# Recognition of a bacteriophage protein by an antibody Fv

The target was a bacteriophage protein, or possibly one domain of it, with this sequence: MEVRIKSVNGSSPLPANLQMDVVYKAVRIDANRMKVTCDDGQVITTSISKSGYLGDWGEWEILSEDSQQ

The binder was an antibody Fv whose heavy and light variable domains began as follows: VH: EVQLLESGGGLVQPGGSLRLSCAASGFTLDTGKMSWVRQAPGKGLEWVSSITLALGDTYYADSVKGRFTISRDNSKNTLYLQMNSLRAEDTAVYYCARLGFIGGGGGSGGDVWGQGTTVTVSS VL: QAVLTQPASLSASPGASASLTCTLRSGINVGYLAIYWYQQKPGSPPQYLLRYYSDSNKQQGSGVPSRFSGSKDASANAGILLISGLQSEDEADYYCMILRDYRWVFGGGTKLTVL

A model of the two together, with the target as the first chain:
Amino acid sequence: MEVRIKSVNGSSPLPANLQMDVVYKAVRIDANRMKVTCDDGQVITTSISKSGYLGDWGEWEILSEDSQQ
Amino acid sequence: EVQLLESGGGLVQPGGSLRLSCAASGFTLDTGKMSWVRQAPGKGLEWVSSITLALGDTYYADSVKGRFTISRDNSKNTLYLQMNSLRAEDTAVYYCARLGFIGGGGGSGGDVWGQGTTVTVSS
Amino acid sequence: QAVLTQPASLSASPGASASLTCTLRSGINVGYLAIYWYQQKPGSPPQYLLRYYSDSNKQQGSGVPSRFSGSKDASANAGILLISGLQSEDEADYYCMILRDYRWVFGGGTKLTVL
Repeated sequence: MEVRIKSVNGSSPLPANLQMDVVYKAVRIDANRMKVTCDDGQVITTSISKSGYLGDWGEWEILSEDSQQ
Repeated sequence: EVQLLESGGGLVQPGGSLRLSCAASGFTLDTGKMSWVRQAPGKGLEWVSSITLALGDTYYADSVKGRFTISRDNSKNTLYLQMNSLRAEDTAVYYCARLGFIGGGGGSGGDVWGQGTTVTVSS
Repeated sequence: QAVLTQPASLSASPGASASLTCTLRSGINVGYLAIYWYQQKPGSPPQYLLRYYSDSNKQQGSGVPSRFSGSKDASANAGILLISGLQSEDEADYYCMILRDYRWVFGGGTKLTVL
């Protein structure tokens, strides 16, 4: 699936390997979590809503998702 | 010390094939991002292809998509670029590069580039 | 429509400063992207100089002198490489690059001549 930063909420800085306005490849773990491959090829596990990687509780936008079968 | 060494360049006719190799030392091909970047004579840098190593996803410039394939062999710690249906405009020095870790990792402070290998496509 | 635009050439005197610009295409916001800078001398591979996102999020390449620095001009939608105290060995080609969608996007390069 493809994701993008929707919002950065809180005072923590965005990690250096994640950028606004950039599409990332992700693999869903469950209803609220996914693995995202960052700009440098490192993989993070993040919540889709209230992500601690996006400020303190930012949000990811799902742009497209493969079959959930 | 992290090092990259390209090989496999040479003279080839249009429509031919060539496989480039990039031997890596000082790290393993299990995480991060490896790329091929080329430079035609007297021209600028052009990104060709990347692989994100943890999940094995591959990406290609539009000019090479369908003709070139990036791959790796972890047992040989080597990255490859299989180039098929070569054209005159593929003539370039081909660099292998590793993007340095930039997000919270304990990696090196920047990119590592090989010395390049020259591909000449001419009849 | 090039994604990154750099002037083809720039000249400056020894001891002066050079300001190399990397302008992003309309619709791409320089404030959202890290700008990578590379130096290339004839017959050599590119060498990483630095990455600049902000003053609190930047990285100097290993062994790169502090007289090389990055910044941004938001009104021009541009990344900037500043080289102060120019030396004859700074004569080279300079490329900017951004990472988007796992792709490397290079500018056309600037040839810096030190007179």

The site combined loop residues, chiefly from L14 to V23 and the acidic pair D39 and D40, with strand residues including Y24, K25, T37, G41 and Q42. Target residues carry no prefix here, whereas H: and L: mark the binder's heavy and light chains, each numbered sequentially rather than by an antibody convention. Every structure and binding outcome described was predicted by computation, and none was measured.

In the starting model, CDR-H3 gathered around D40 and CDR-H2 met K25 and T37. CDR-L1 covered Q19 to D21, while CDR-L3 formed hydrogen bonds along the target backbone.

## The CDR3 loops and their neighbours

In the H:G100S variant, predicted recognition of the target was better than in the starting design. The CDR-H3 glycine had only grazed D40, and the serine made no steady target contact. Elsewhere, H:K33 and L:N57 gained hydrogen bonds to the backbones of D39 and L14, respectively, and L:R51 replaced L:N57 against A16. H:F101 lost its packing on Q42, and H:I102 its backbone bond to D40. The benefit was therefore probably indirect, and this became the best design so far.

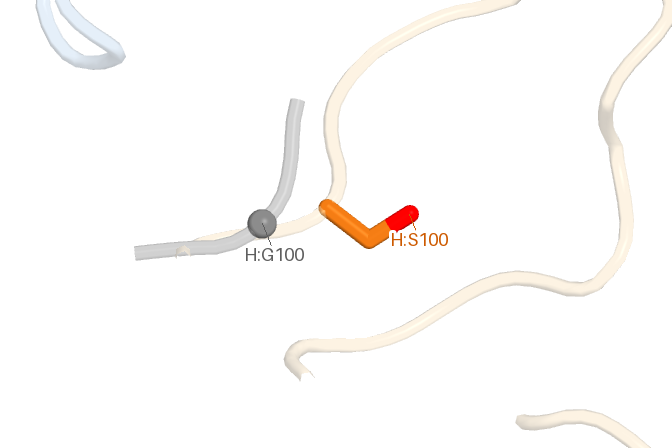
H:G100S is shown with no target residue near enough to draw; close-ups have the old side chain in gray, the new in orange and target residues in blue. Each close-up shows one of several predicted models, with close polar atoms joined by dashes; the discussion ignores those that don't recur across predictions.

The next design examined L:R100Y, which greatly diminished predicted binding. This CDR-L3 arginine had touched D21 and V22 only lightly, and the variant could not be placed on the target with confidence. Such sparse contacts did not explain so large a loss.

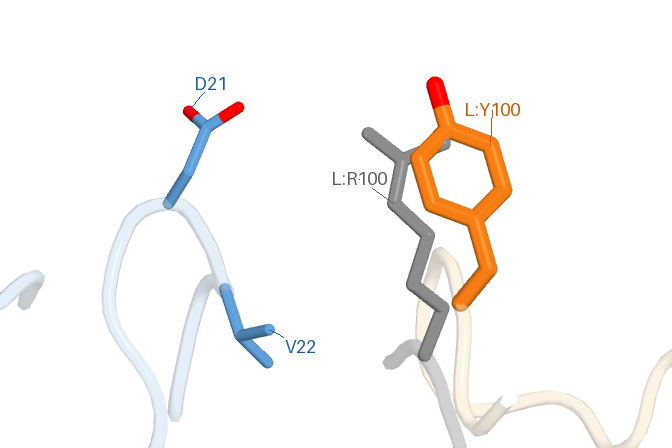
L:R100Y is laid onto the earlier design's pose beside D21 and V22.

With L:Y53V/L:R100I/L:Y102F in place, modelled engagement was far worse than for the best design so far, and no reliable complex emerged. L:Y53 in CDR-L2 had skimmed L14 and M20, and L:R100 was similarly peripheral. L:Y102, however, had lain against Y24, K25 and T37 and hydrogen-bonded to the backbones of the last two. Phenylalanine lacks the hydroxyl available for such bonds, a plausible cost that could not be separated from the other substitutions.

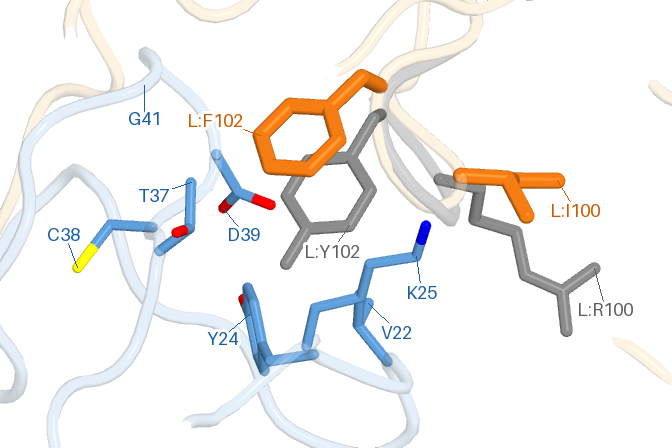
L:Y102F and L:R100I are overlaid on the earlier pose with V22, Y24, K25, T37 and nearby target residues.

Bearing H:I102S/L:A34Q, the binder was expected to bind much less strongly. The CDR-H3 isoleucine had made marginal contact with N17 and D40, and the CDR-L1 alanine had bonded to Q19 through its backbone. The variant's orientation was uncertain, and neither substitution could be blamed individually.

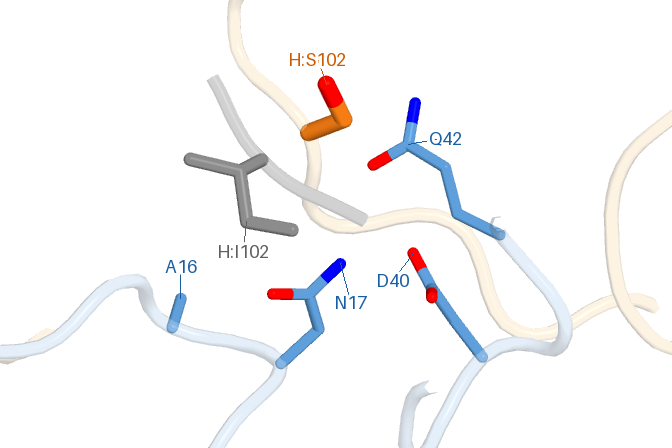
H:I102S is superimposed on the earlier pose near A16, N17, D40 and Q42.

In the H:F101R variant, computed recognition was poorer. The phenylalanine had rested against D40, whereas arginine only brushed D40 and Q42 and formed no salt bridge. H:L55 gained contact with V43 and H:I102 with D40, but the light chain lost contacts with D21, A16 and L14. A ring's flat face apparently suited this position better than a flexible cation, even beside an acid.

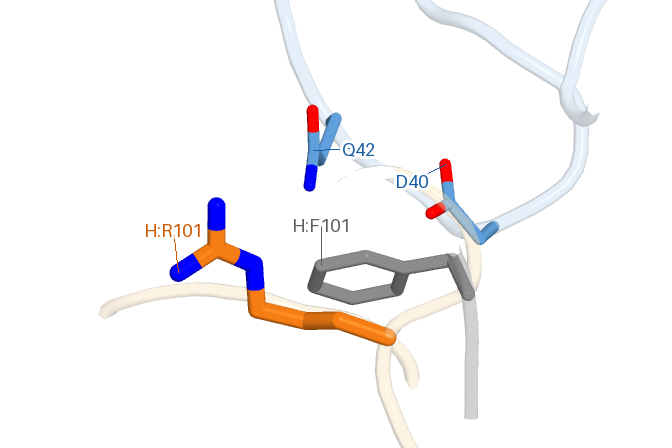
H:F101R is shown with D40 and Q42.

When H:Y59A/H:L99Y was examined, predicted binding fell sharply. H:Y59 in CDR-H2 had been just within reach of K25, and H:L99 in CDR-H3 of D39 and D40. A ring at H:99 may have crowded the acidic loop, but without a dependable model or separate variants this remained conjecture.

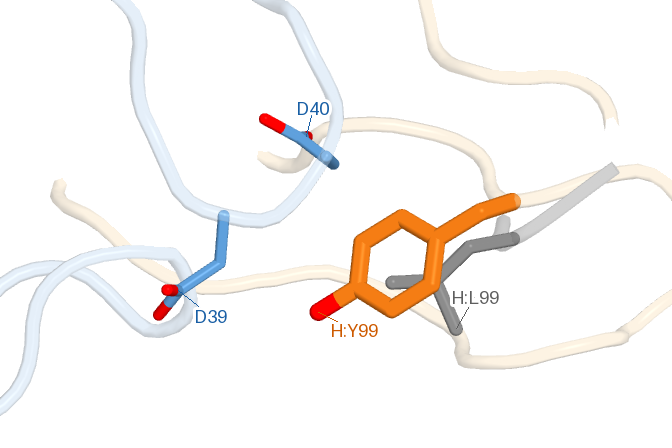
H:L99Y is laid onto the earlier pose next to D39 and D40.

## The loops facing D21 and D40

With L:Y32N in place, the target was predicted to be engaged far less well than by the best design so far. The CDR-L1 tyrosine had packed against M20 and D21, and the variant found no convincing binding mode. Asparagine was probably too short to cover the same surface.

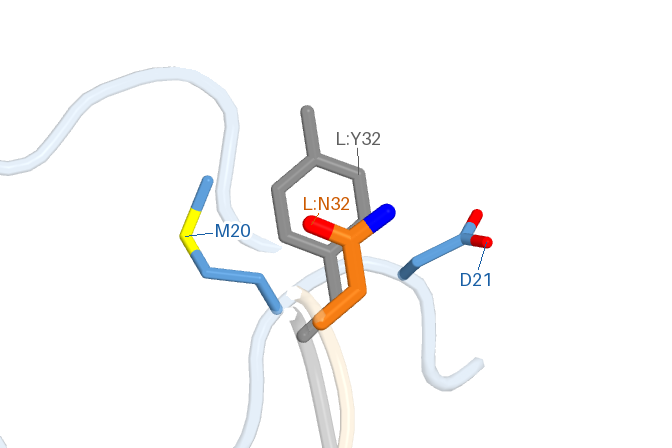
L:Y32N is overlaid on the earlier pose with M20 and D21.

Bearing the L:R100T substitution, the binder had much weaker predicted binding and no well-defined position on the target. A small polar residue thus fared like the large aromatic one. Loss of positive charge near D21 may have mattered in this background, although the arginine's slight contacts did not establish that.

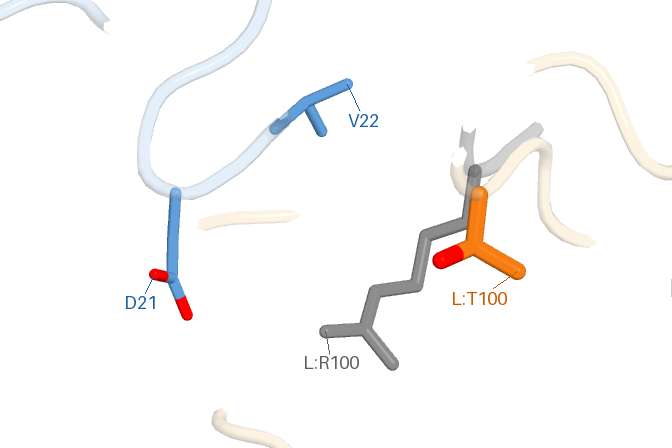
L:R100T is superimposed on the earlier pose beside D21 and V22.

In the H:G32L variant, modelled recognition was far poorer. The CDR-H1 glycine had sat at the fringe of D40, G41 and Q42, and no trustworthy complex was obtained with leucine. Glycine needs little room and permits unusual backbone angles, and either property could have mattered here.

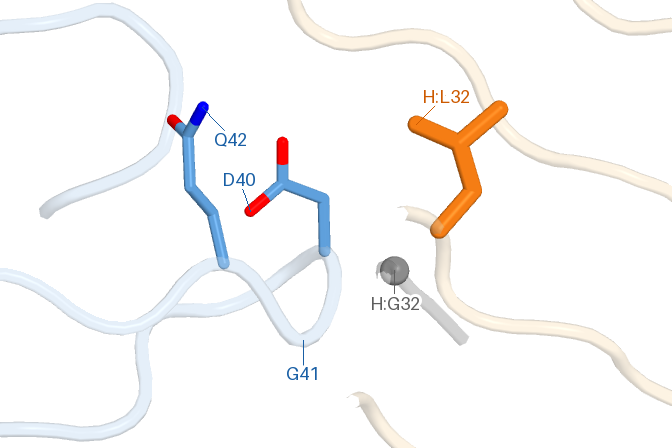
H:G32L is laid onto the earlier pose near D40, G41 and Q42.

The following design examined H:K33L/H:I102S/L:D101S, which greatly enhanced predicted binding. Leucine at H:33 in CDR-H1 gave up the lysine's hydrogen bond to the D39 backbone but kept both the packing and the backbone-to-backbone bond with D40. H:S102 made a backbone hydrogen bond to D40, L:S101 preserved the aspartate's bond to the V23 backbone, and H:F101 regained contact with Q42.

Replacing two charged side chains may have lowered the cost of shedding water at the interface, but no substitution could be credited alone. H:I102S had, after all, also belonged to a much poorer design. All three were carried forward in the best design so far.

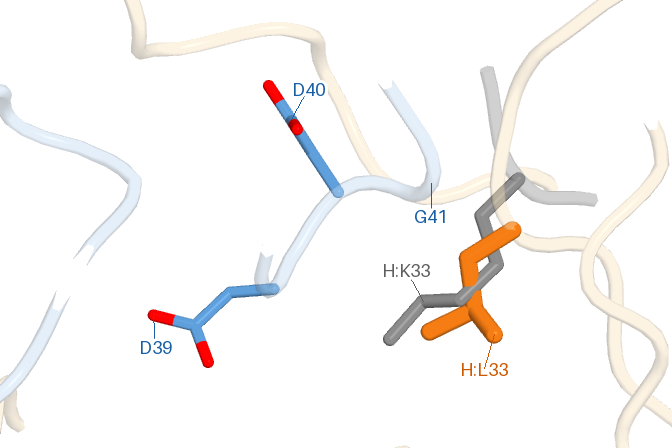
H:K33L is shown with D39, D40 and G41.

## Contacts along the strands and adjoining loops

With H:T52I/H:L99R/L:Y32N in place, computed engagement was worse than for the best design so far. Isoleucine at H:52 kept the contact with T37 and added K25, which also gained a salt bridge to H:D57. Arginine at H:99 lay against D40 as leucine had. L:N32, however, gave up the packing on M20 and D21 and only grazed L18 and Q19. Given its earlier result alone, L:Y32N was the likeliest liability.

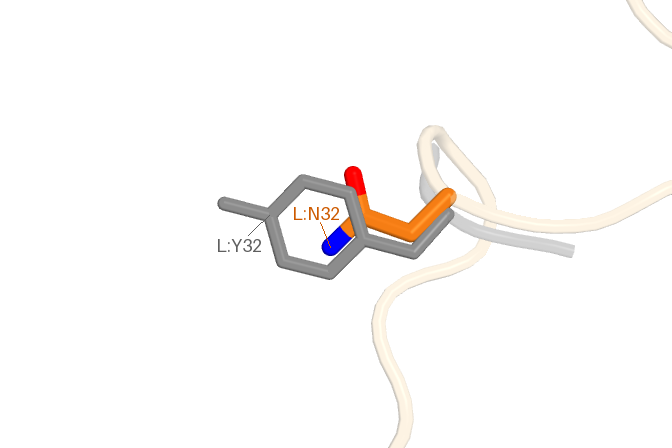
L:Y32N is shown with the old binder laid onto the new pose and no target residue close enough to draw.

Bearing H:G105Q/L:R51V/L:S101M, the binder was expected to bind far less strongly. H:105 in CDR-H3 lost a faint contact with Q42, and the framework position L:51 lost one with A16. Methionine at L:101, lacking a hydroxyl, exchanged the hydrogen bond to V23 for a light touch on V22 and V23, which may have contributed. H:F101 shifted from Q42 to A16, and new hydrogen bonds from H:G32 to G41 and L:R100 to Q19 did not compensate.

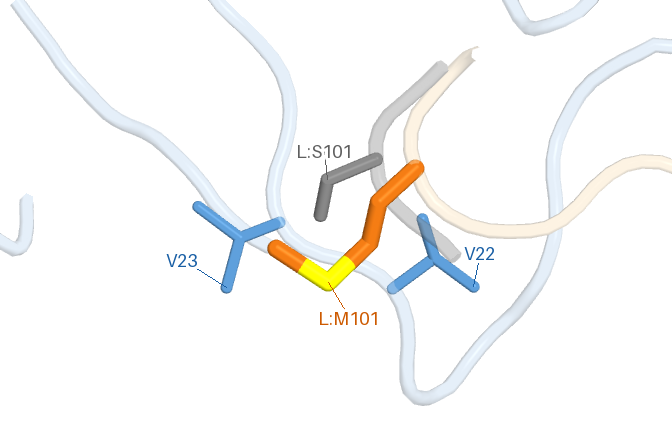
L:S101M is shown beside V22 and V23.

When H:L99D/L:L33N/L:Y102R was examined, predicted binding was severely diminished, and the arrangement of the complex was uncertain. The two leucines had packed against D40 and Q19, respectively, and the tyrosine had spanned Y24, K25 and T37. Aspartate near D40 and arginine near K25 could each have met repulsion, while asparagine offered Q19 less packing surface. Their separate effects were unresolved.

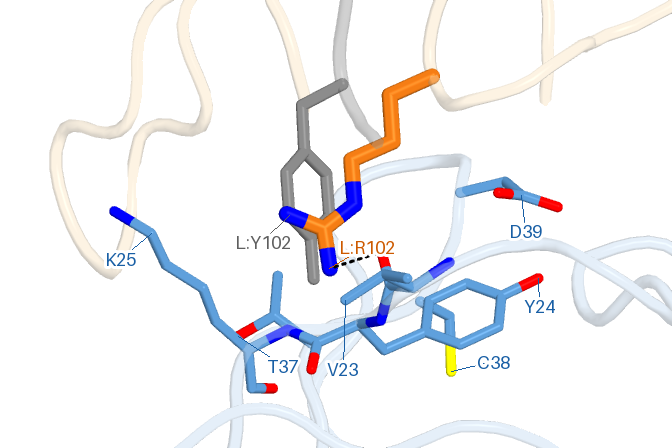
L:Y102R is shown with V23, Y24, K25, T37, C38 and D39.

## The CDR1 loops and their CDR3 partners

In the H:S100G/L:A34Q variant, predicted recognition was better. L:Q34 retained the backbone hydrogen bond to Q19 and added packing against it, while the restored H:G100 lost the serine's slight contact with D40. The longer reach of glutamine may have helped, but it was not isolated. Earlier, L:A34Q had appeared in a much poorer design and serine had outperformed glycine at H:100, so the surrounding sequence probably mattered. This became the best design so far.

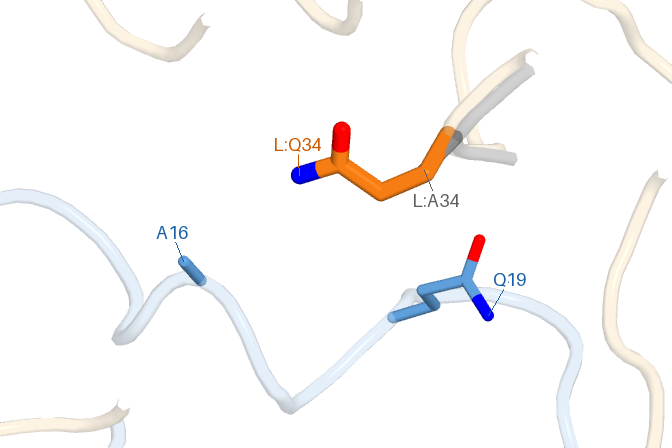
L:A34Q is shown with A16 and Q19.

Another design examined L:Y32R/L:R100I, which left predicted binding essentially unaffected. L:R32 covered M20 and D21 as tyrosine had and added a salt bridge to D21. L:I100 kept only the slight contact with V22. A long side chain thus appeared able to replace the ring at L:32, and its charge may have offset the one removed from L:100. The pair was not carried forward.

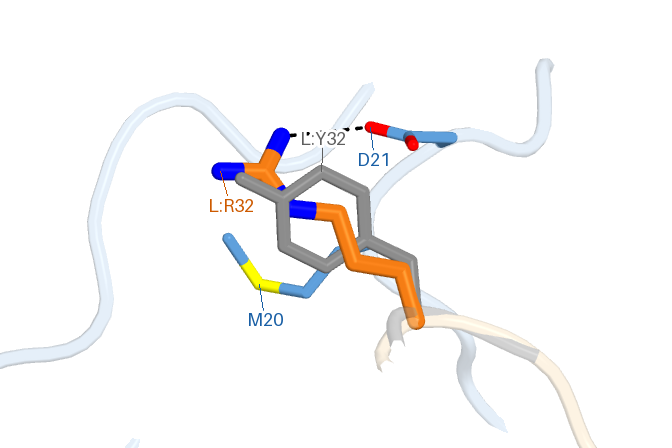
L:Y32R is shown with M20 and D21.

With H:G32K/L:R100N in place, modelled engagement was worse than for the best design so far. Lysine, like glycine, only skimmed D40 and G41, forming no salt bridge. Asparagine stayed near V22 but no longer reached D21, and H:D57 lost its packing on K25. Either substitution could have been responsible.

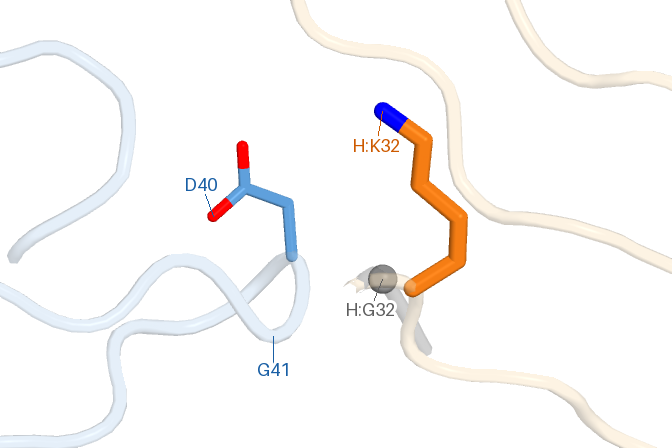
H:G32K is shown beside D40 and G41.

## The assembled interface

The best design overall was the one obtained with H:S100G/L:A34Q. Because H:100 had returned to glycine, it differed from the start by H:K33L/H:I102S/L:A34Q/L:D101S. It was predicted to bind far better than the starting design, and its interface was modelled with confidence.

Its sequence was: VH: EVQLLESGGGLVQPGGSLRLSCAASGFTLDTGLMSWVRQAPGKGLEWVSSITLALGDTYYADSVKGRFTISRDNSKNTLYLQMNSLRAEDTAVYYCARLGFSGGGGGSGGDVWGQGTTVTVSS VL: QAVLTQPASLSASPGASASLTCTLRSGINVGYLQIYWYQQKPGSPPQYLLRYYSDSNKQQGSGVPSRFSGSKDASANAGILLISGLQSEDEADYYCMILRSYRWVFGGGTKLTVL

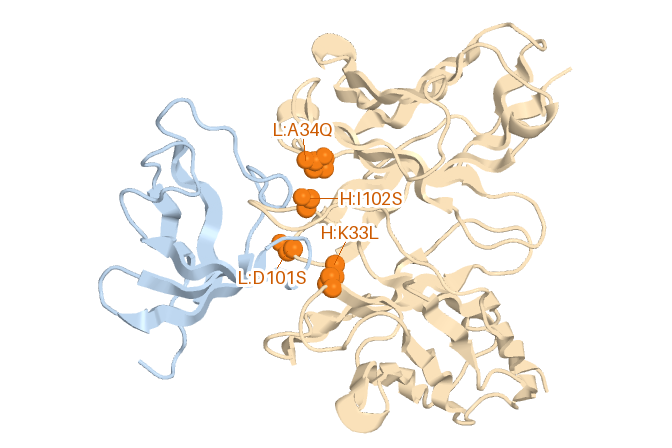
The whole final complex is shown with the target in pale blue, the binder in pale orange and side chains that differ from the start as orange spheres.

Around D40, the predictions favored uncharged packing from H:L33, H:L99 and H:F101, supported by a backbone hydrogen bond from H:L33. They also favored glycine at H:32, next to the bond from H:T31 to the G41 backbone, and accepted a small serine at H:102 in combination. Along the strands, the preferred design kept tyrosine at L:102 for both packing and hydrogen bonding, with H:T52 against T37 and H:D57 against K25.

From Q19 to V23, the predictions favored a side chain at L:32 large enough to cover M20 and D21, and a small hydrogen-bonding residue at L:101. Q19 was held by packing from L:L33 and L:Q34 and by backbone bonds from L:Q34 and L:L99. The models argued against shortening L:32 to asparagine, enlarging H:32, introducing cations merely because D40 was near, or replacing L:R100 on its own. Sparse contact did not mean that a position was free to change, and the favored substitutions were supported only in the combinations in which they were modelled.